The target is the BRCT domain of DNA ligase from Vesicomyosocius okutanii subsp. Calyptogena okutanii.

Target sequence: DKRIVFTGKMNCPRNEMKKHAKLVGIKVSTTISTKIDYLVIGSRVGQKKIQNAEKLGVVVMTEADYLSKITM

Starting nanobody, numbered sequentially along the chain: EVQLVESGGGLVQPGGSLTLSCAASGSIFGIGNMAWYRQAPGKKRELVAGILRDGTTVDMDSVKGRFTISRDNAKNSVYLQMNSLRAEDTAVYYCAALYSGSTPLRFQYWGQGTLVTVSS

The two are predicted to dock like this:
Amino acid sequence: DKRIVFTGKMNCPRNEMKKHAKLVGIKVSTTISTKIDYLVIGSRVGQKKIQNAEKLGVVVMTEADYLSKITM
Amino acid sequence: EVQLVESGGGLVQPGGSLTLSCAASGSIFGIGNMAWYRQAPGKKRELVAGILRDGTTVDMDSVKGRFTISRDNAKNSVYLQMNSLRAEDTAVYYCAALYSGSTPLRFQYWGQGTLVTVSS
Repeated sequence: DKRIVFTGKMNCPRNEMKKHAKLVGIKVSTTISTKIDYLVIGSRVGQKKIQNAEKLGVVVMTEADYLSKITM
Repeated sequence: EVQLVESGGGLVQPGGSLTLSCAASGSIFGIGNMAWYRQAPGKKRELVAGILRDGTTVDMDSVKGRFTISRDNAKNSVYLQMNSLRAEDTAVYYCAALYSGSTPLRFQYWGQGTLVTVSS
């Protein structure tokens, strides 16, 4: 099972992005840990948070990257 | 290998109704969650509604109460009943399917689309 966290300020409603995740079989989590696979960042996300996620092996992508990937 | 074919699109007046169909063929035994997306001219493709393998449905606020997704597993088909259509519903509608073991970030299979035009 894959897990995703959404963080930061987003242009797309967060509820909609969570619905996308649910439909492709990804579990939404609120905590960044070694158990999550993806971190989707909006604006206002600190570099320390991003670097910590990368150290834990989490794949970091932007909101735009996420929306692009789920449609194609 | 799975093929998805959408049908049922056309020209309809505001307030009207259409039923879209998506038929799956090929190696269909692993198909789970399915969804409808749409793309209006000049806009990004967006989720409309989805249905999980267990029959649970998801719809977006913009279509809630107007569109209903359903599936008929015997016919390997998913349907979108669209009621109370508005001009902003004009778009190409795409069927999408998730195959078991596929990439978790996206639907693996997509149809070619069916055009819905809502116009007086």

All structures and binding outcomes here come from a predictive model, not from measurement.

## Round 1

Binder Asn33 hydrogen-bonds to the backbone of target Leu23, Ala35 grazes that leucine, and Pro104 rests on target Lys2 and Tyr38. What do N33L, A35W and P104G do?

The variant ranks far worse, so the start remains the reference, the best design so far. The model cannot place it reliably. A lost hydrogen bond, crowding by tryptophan or a floppier loop could each contribute.

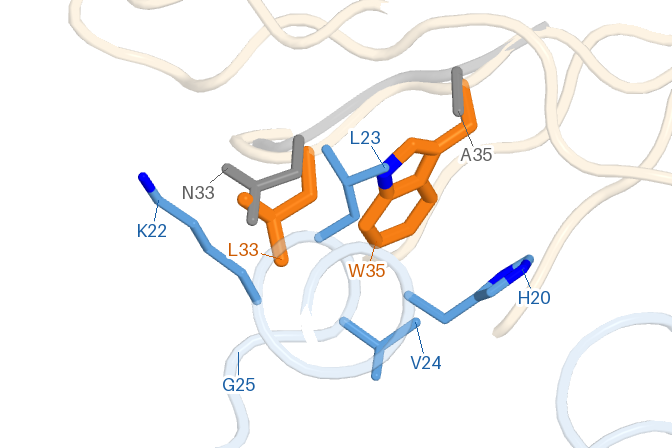
N33L and A35W overlaid on the reference pose, with old side chains gray, new ones orange, and target residues, including His20 and Leu23, blue. Throughout, dashed lines are the polar contacts of just the one model drawn; only those that persist from model to model count as bonds in the text.

## Round 2

Binder Leu105 sits among target Ile26, Tyr38, Tyr66 and Lys69, while Arg106 touches target Ile70 and hydrogen-bonds to Met72's backbone. How do L105R and R106Q fare with N33H, beside target Leu23?

Predicted affinity is much lower, and the reference stays. No trustworthy pose emerges, but putting a charge in the largely hydrophobic pocket around position 105 is a plausible cost.

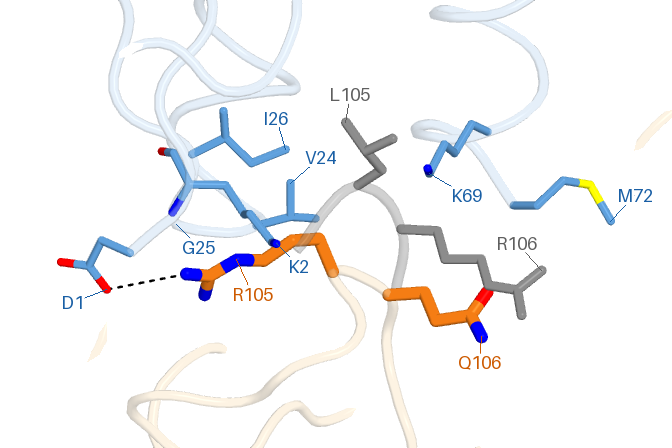
L105R and R106Q near target Ile26, Lys69 and Met72.

## Round 3

Binder Val58, in CDR2, lies against target Lys19 and Leu23. What if V58Y joins P104E and R106L, which replace residues touching target Lys2, Tyr38, Ile70 and Met72?

This design ranks better and becomes the reference. Tyr58 also reaches target Lys22, Leu106 keeps target Ile70, and Glu104 has no steady partner. Binder Leu52 and Asp61 gain target Leu23 and Glu16 respectively, while binder Trp110 leaves target Thr71. The tyrosine may cover the helix more fully, though no replacement is tested alone.

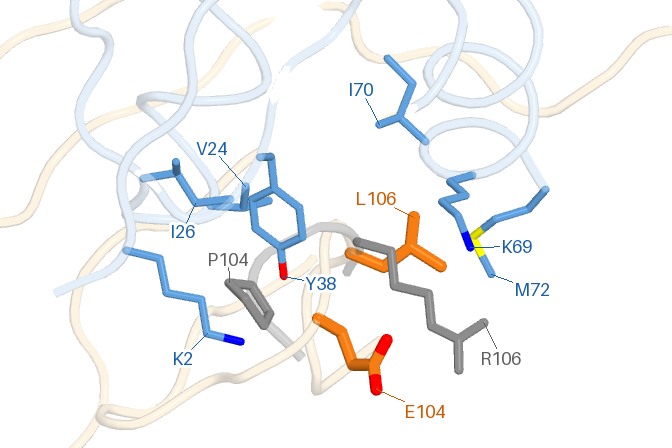
R106L and P104E near target Lys2, Tyr38 and Ile70.

## Round 4

Binder Tyr58 spans target Lys19, Lys22 and Leu23, and binder Leu98 meets target Val24. What follows from Y58V and L98I?

The pair is predicted to diminish binding and is dropped. Ile98 still meets Val24, but Val58 misses Lys22, and the contacts of binder Leu52 and Asp61 disappear. Losing the broad ring seems the likelier cause.

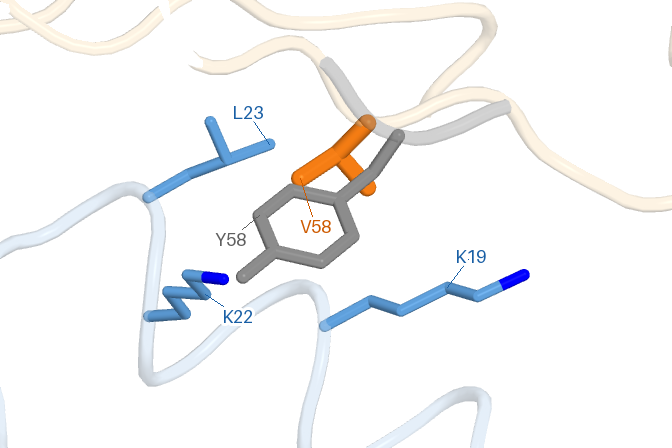
Y58V beside target Lys19, Lys22 and Leu23.

## Round 5

Binder Leu52, Thr103 and Leu106 touch target Leu23, Lys2 and Ile70 respectively. Where do L52E, T103S and L106R rank?

They rank about level with the reference, which is kept. Ser103 retains Lys2, Glu52 has no lasting contact, and Arg106 only brushes the target. Neither leucine appears essential, unless opposing effects cancel.

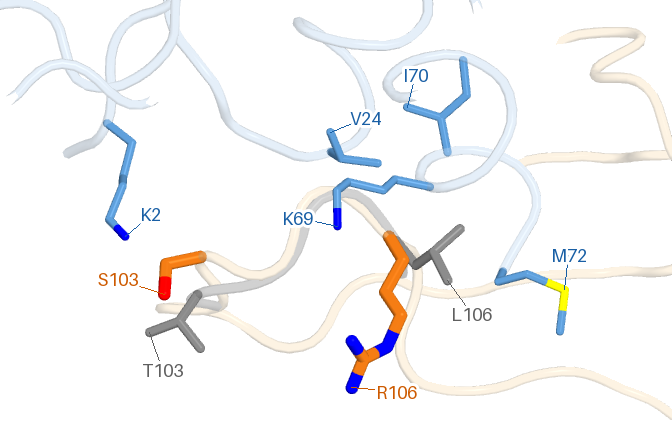
T103S and L106R near target Lys2, Ile70 and Met72.

## Round 6

Binder Leu52 and Tyr58 both lean on target Leu23. What happens with L52I and Y58V?

By the model, this variant is less likely to bind, and it is set aside. Ile52 only skims target Lys22 and Leu23, while Val58 keeps target Lys19 and Leu23. Since round 5 tolerates losing Leu52's contact, suspicion falls on the smaller side chain at 58.

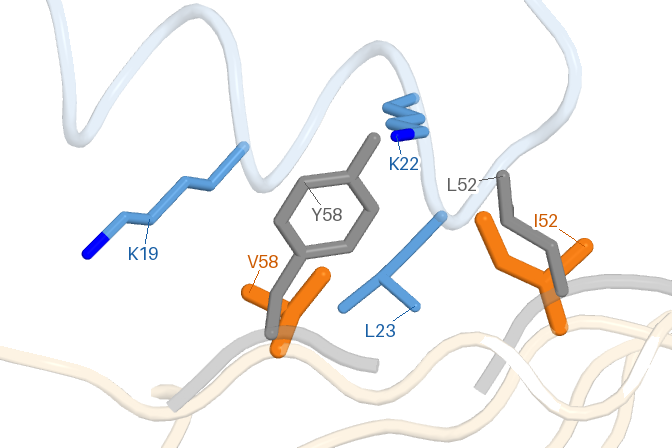
Y58V and L52I beside target Lys19, Lys22 and Leu23.

## Round 7

Neither Arg53 nor Gly101 of the binder consistently touches the target. Do R53S and G101S matter?

Predicted affinity is higher, and both enter the reference. Neither serine makes a steady contact, so contacts do not explain the gain. An effect on loop shape or overall charge is possible.

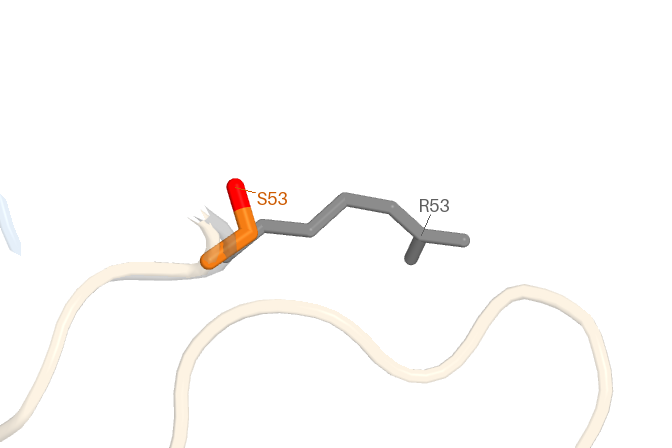
R53S, with no target residue close enough to draw.

## Round 8

Binder Gly50 grazes target Leu23, Leu52 presses on that same residue, and Thr103 meets target Lys2. What comes of G50W, L52D and T103V?

The design ranks far worse and is discarded. With no dependable pose, the cause is uncertain, but tryptophan may fill the space that glycine leaves for Leu23.

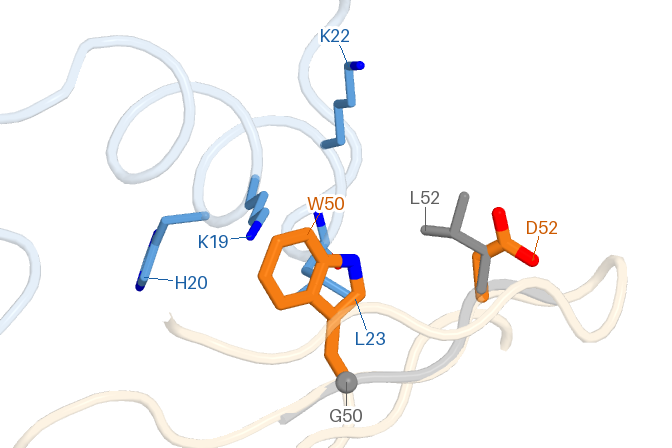
G50W and L52D overlaid on the reference pose, near target Lys19, His20 and Leu23.

## Round 9

Binder Leu105 occupies the pocket around target Ile26 and Tyr66, and binder Phe107 covers target Leu23 and Val24. How do L105Y and F107N compare?

They are predicted to diminish binding sharply and are not kept. The model finds no convincing arrangement. Both put polar groups against hydrophobic surface, which probably makes burial costly.

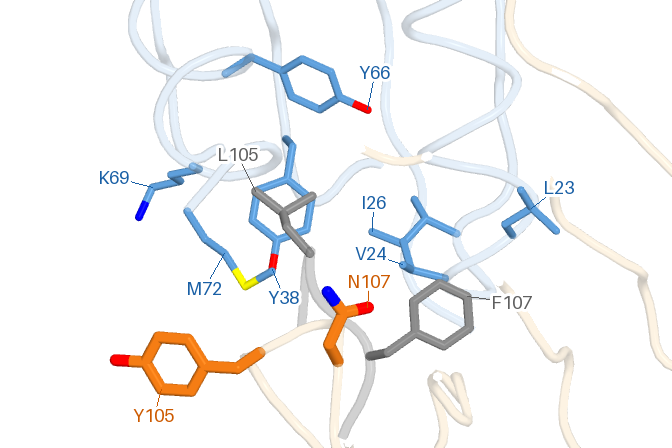
L105Y and F107N overlaid on the reference pose, near target Leu23, Val24, Ile26 and Tyr66.

## Round 10

Binder Thr103 contacts target Lys2, while binder Glu104 lightly touches target Val24 and Ile26. What is the effect of T103Y and E104V?

Predicted affinity is lower, so the reference stands. Both positions keep their partners, but binder Leu105 loses target Tyr38. The replacements may nudge CDR3 and loosen its fit in the pocket.

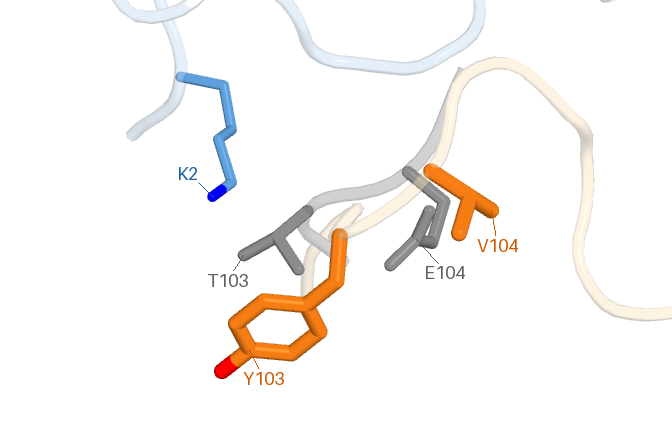
T103Y and E104V with target Lys2.

## Round 11

Binder Thr103 rests on target Lys2, and binder Leu105 contacts target Ile26, Tyr38, Met61, Tyr66 and Lys69. What do T103W and L105F bring?

They are predicted to boost binding, giving a new reference. Phe105 trades Met61 for target Ile70 and keeps the other partners. Trp103 has no stable contact, and binder Tyr37 loses its packing against target His20. The phenyl ring probably fills the pocket better, although an indirect contribution from Trp103 remains possible.

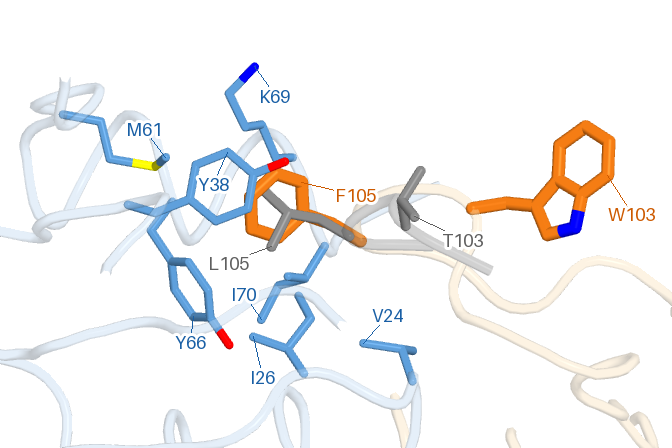
L105F and T103W with target Ile26, Tyr38, Tyr66 and Ile70.

## Round 12

Binder Gly50 and Ile51 make only glancing contact with target Leu23. How does the design respond to G50F and I51M?

It ranks far worse, and neither is retained. Phe50 meets target Lys19 and Leu23, Met51 has no steady partner, and the nanobody shifts. Despite new contacts elsewhere, binder Asn33 and Tyr37 lose hydrogen bonds to target Lys22 and His20. As suspected in round 8, bulk at 50 seems to obstruct the helix.

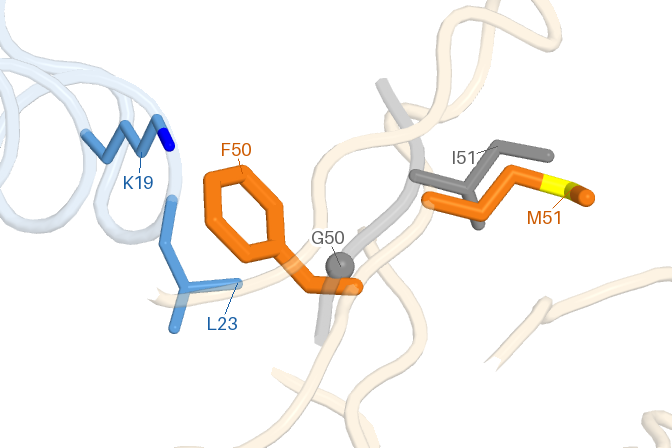
G50F and I51M beside target Lys19 and Leu23.

## Round 13

Binder Tyr58, Leu98 and Phe107 together cover target Lys19, Leu23 and Val24. What results from Y58L, L98V and F107Y?

The model makes this variant much less likely to bind, and the reference holds. In a shifted pose, Leu58 and Val98 still touch the helix, but Tyr107 disengages and binder Asn33 loses contacts with target Lys22 and Leu23. Together with round 9, this suggests that position 107 tolerates polar groups poorly.

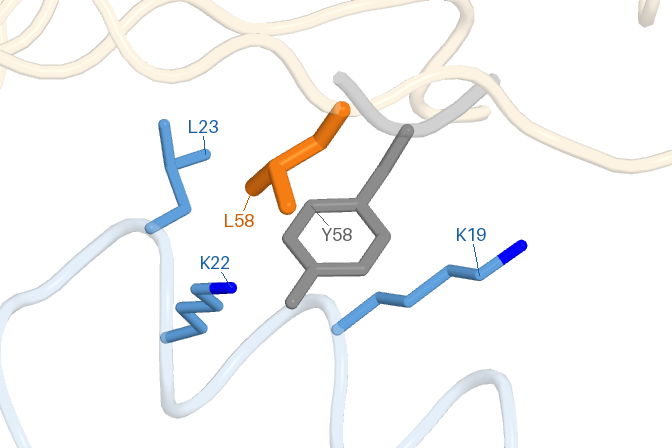
Y58L beside target Lys19, Lys22 and Leu23.

## Round 14

Binder Glu104 now hydrogen-bonds to target Tyr38, next to the pocket holding binder Phe105. What about E104M and F105Y?

Predicted affinity falls steeply, and both are rejected. Met104 finds no regular partner, and Tyr105 keeps only target Ile26. Methionine cannot replace the hydrogen bond, and the added hydroxyl probably suits the pocket poorly.

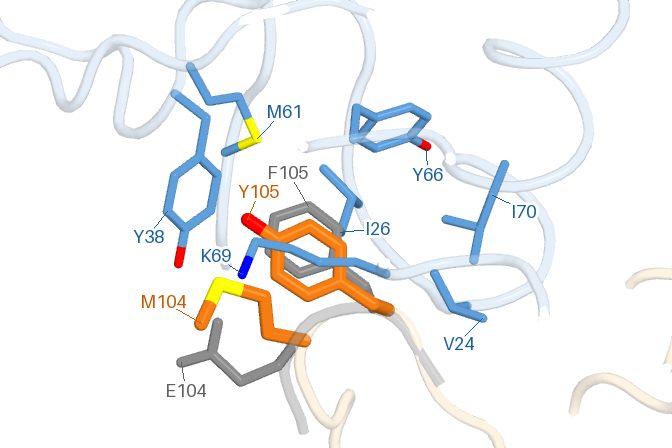
F105Y and E104M near target Ile26, Tyr38 and Tyr66.

## Round 15

Binder Tyr58 lies on target Lys19 and Leu23, and binder Phe105 fills the pocket beside target Tyr66. How do Y58R and F105R perform?

They rank far worse, leaving the reference unchanged. No reliable pose is found. Arg58 may repel the target's nearby lysines, while Arg105 would again bring charge into the pocket.

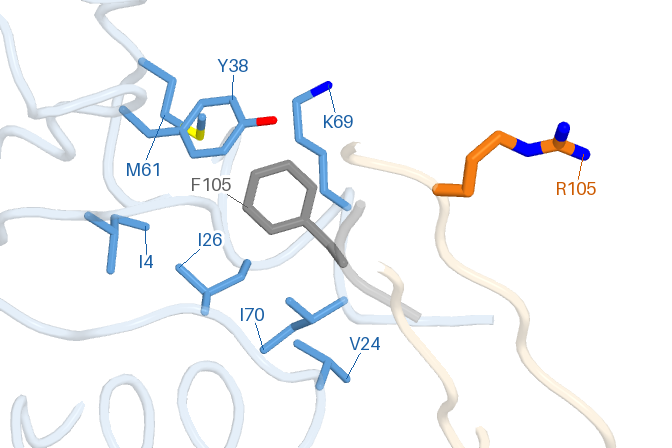
F105R overlaid on the reference pose, near target Ile26, Tyr38 and Ile70.

## Round 16

With binder Tyr58 on target Lys19 and Leu23, and binder Glu104 bonded to target Tyr38, what do Y58V and E104P change?

The pair is predicted to diminish binding greatly and is dropped. Val58 keeps both partners and binder Asp61 gains a salt bridge to Lys19, but Pro104 scarcely reaches Tyr38. The lost hydrogen bond and smaller surface at 58 may both count.

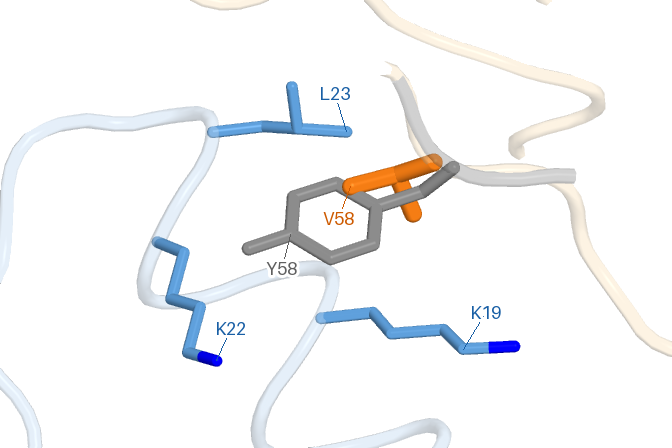
Y58V with target Lys19, Lys22 and Leu23.

## Round 17

Binder Asn33 bonds to the backbone of target Lys22 and Leu23, while binder Tyr58 covers that helix and Phe105 occupies the pocket. Where do N33L, Y58E and F105Q lead?

This variant is far less likely to bind, by the model, and is not adopted. Its placement is uncertain. Leucine's side chain cannot hydrogen-bond, and two rings give way to polar groups, so all three may hurt.

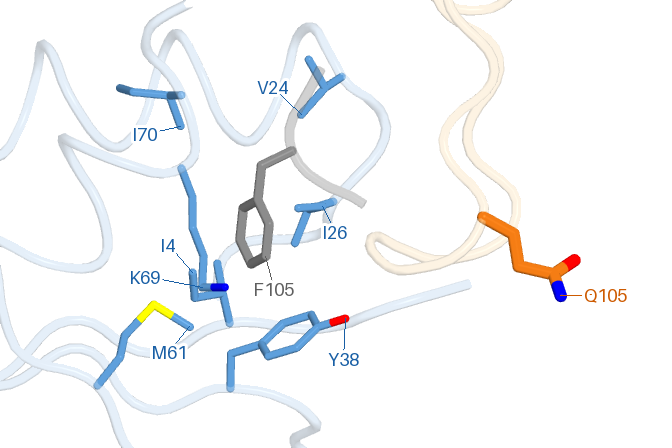
F105Q overlaid on the reference pose, near target Ile26, Tyr38 and Ile70.

## Round 18

Binder Leu98 rests on target Val24, and binder Leu106 on target Ile70. What is expected of L98S and L106G?

Predicted affinity is much lower, and the reference stays. Ser98 loses steady contact, and Gly106 only brushes Val24. Lost hydrophobic packing, perhaps with a looser CDR3, is the likely reason.

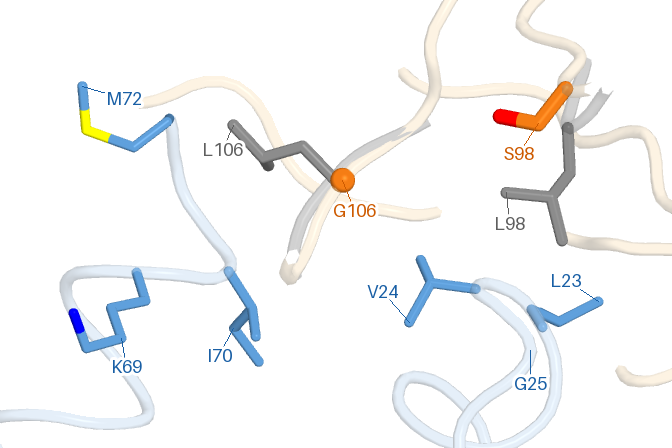
L106G and L98S near target Val24 and Ile70.

## What the predictions favor

The best design is that of round 11, which ranks far better than the start. It carries R53S, V58Y, G101S, T103W, P104E, L105F and R106L.

Final sequence: EVQLVESGGGLVQPGGSLTLSCAASGSIFGIGNMAWYRQAPGKKRELVAGILSDGTTYDMDSVKGRFTISRDNAKNSVYLQMNSLRAEDTAVYYCAALYSSSWEFLFQYWGQGTLVTVSS

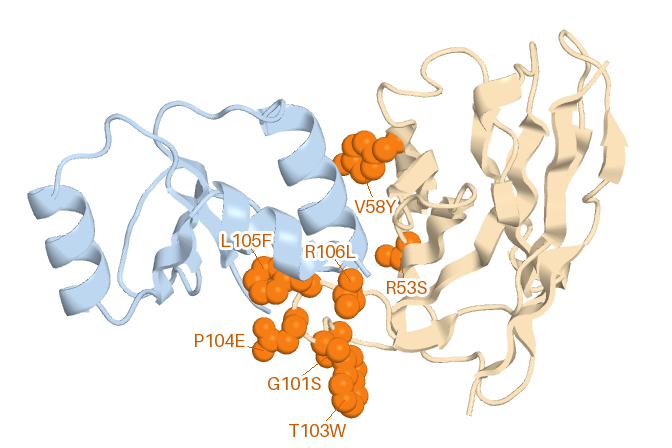
The whole final complex, with the target pale blue, the binder pale orange, and side chains that differ from the start as orange spheres.

The predictions favor covering two largely hydrophobic sites, though every preference is inferred from combined replacements. Around target Leu23 and Val24, the binder does best with a broad tyrosine at 58, nonpolar Leu98 and Phe107, hydrogen bonds from Asn33 and Tyr37, and Gly50 to leave room. At the pocket formed by target Ile26, Tyr38, Tyr66, Lys69 and Ile70, it does best with a plain phenyl ring at 105 and a hydrogen-bonding glutamate at 104.

Binder positions 52, 103 and 106 appear more forgiving. The changes to avoid, by the model, are bulk at 50, a smaller side chain at 58, and polar or charged groups at 98, 105 and 107.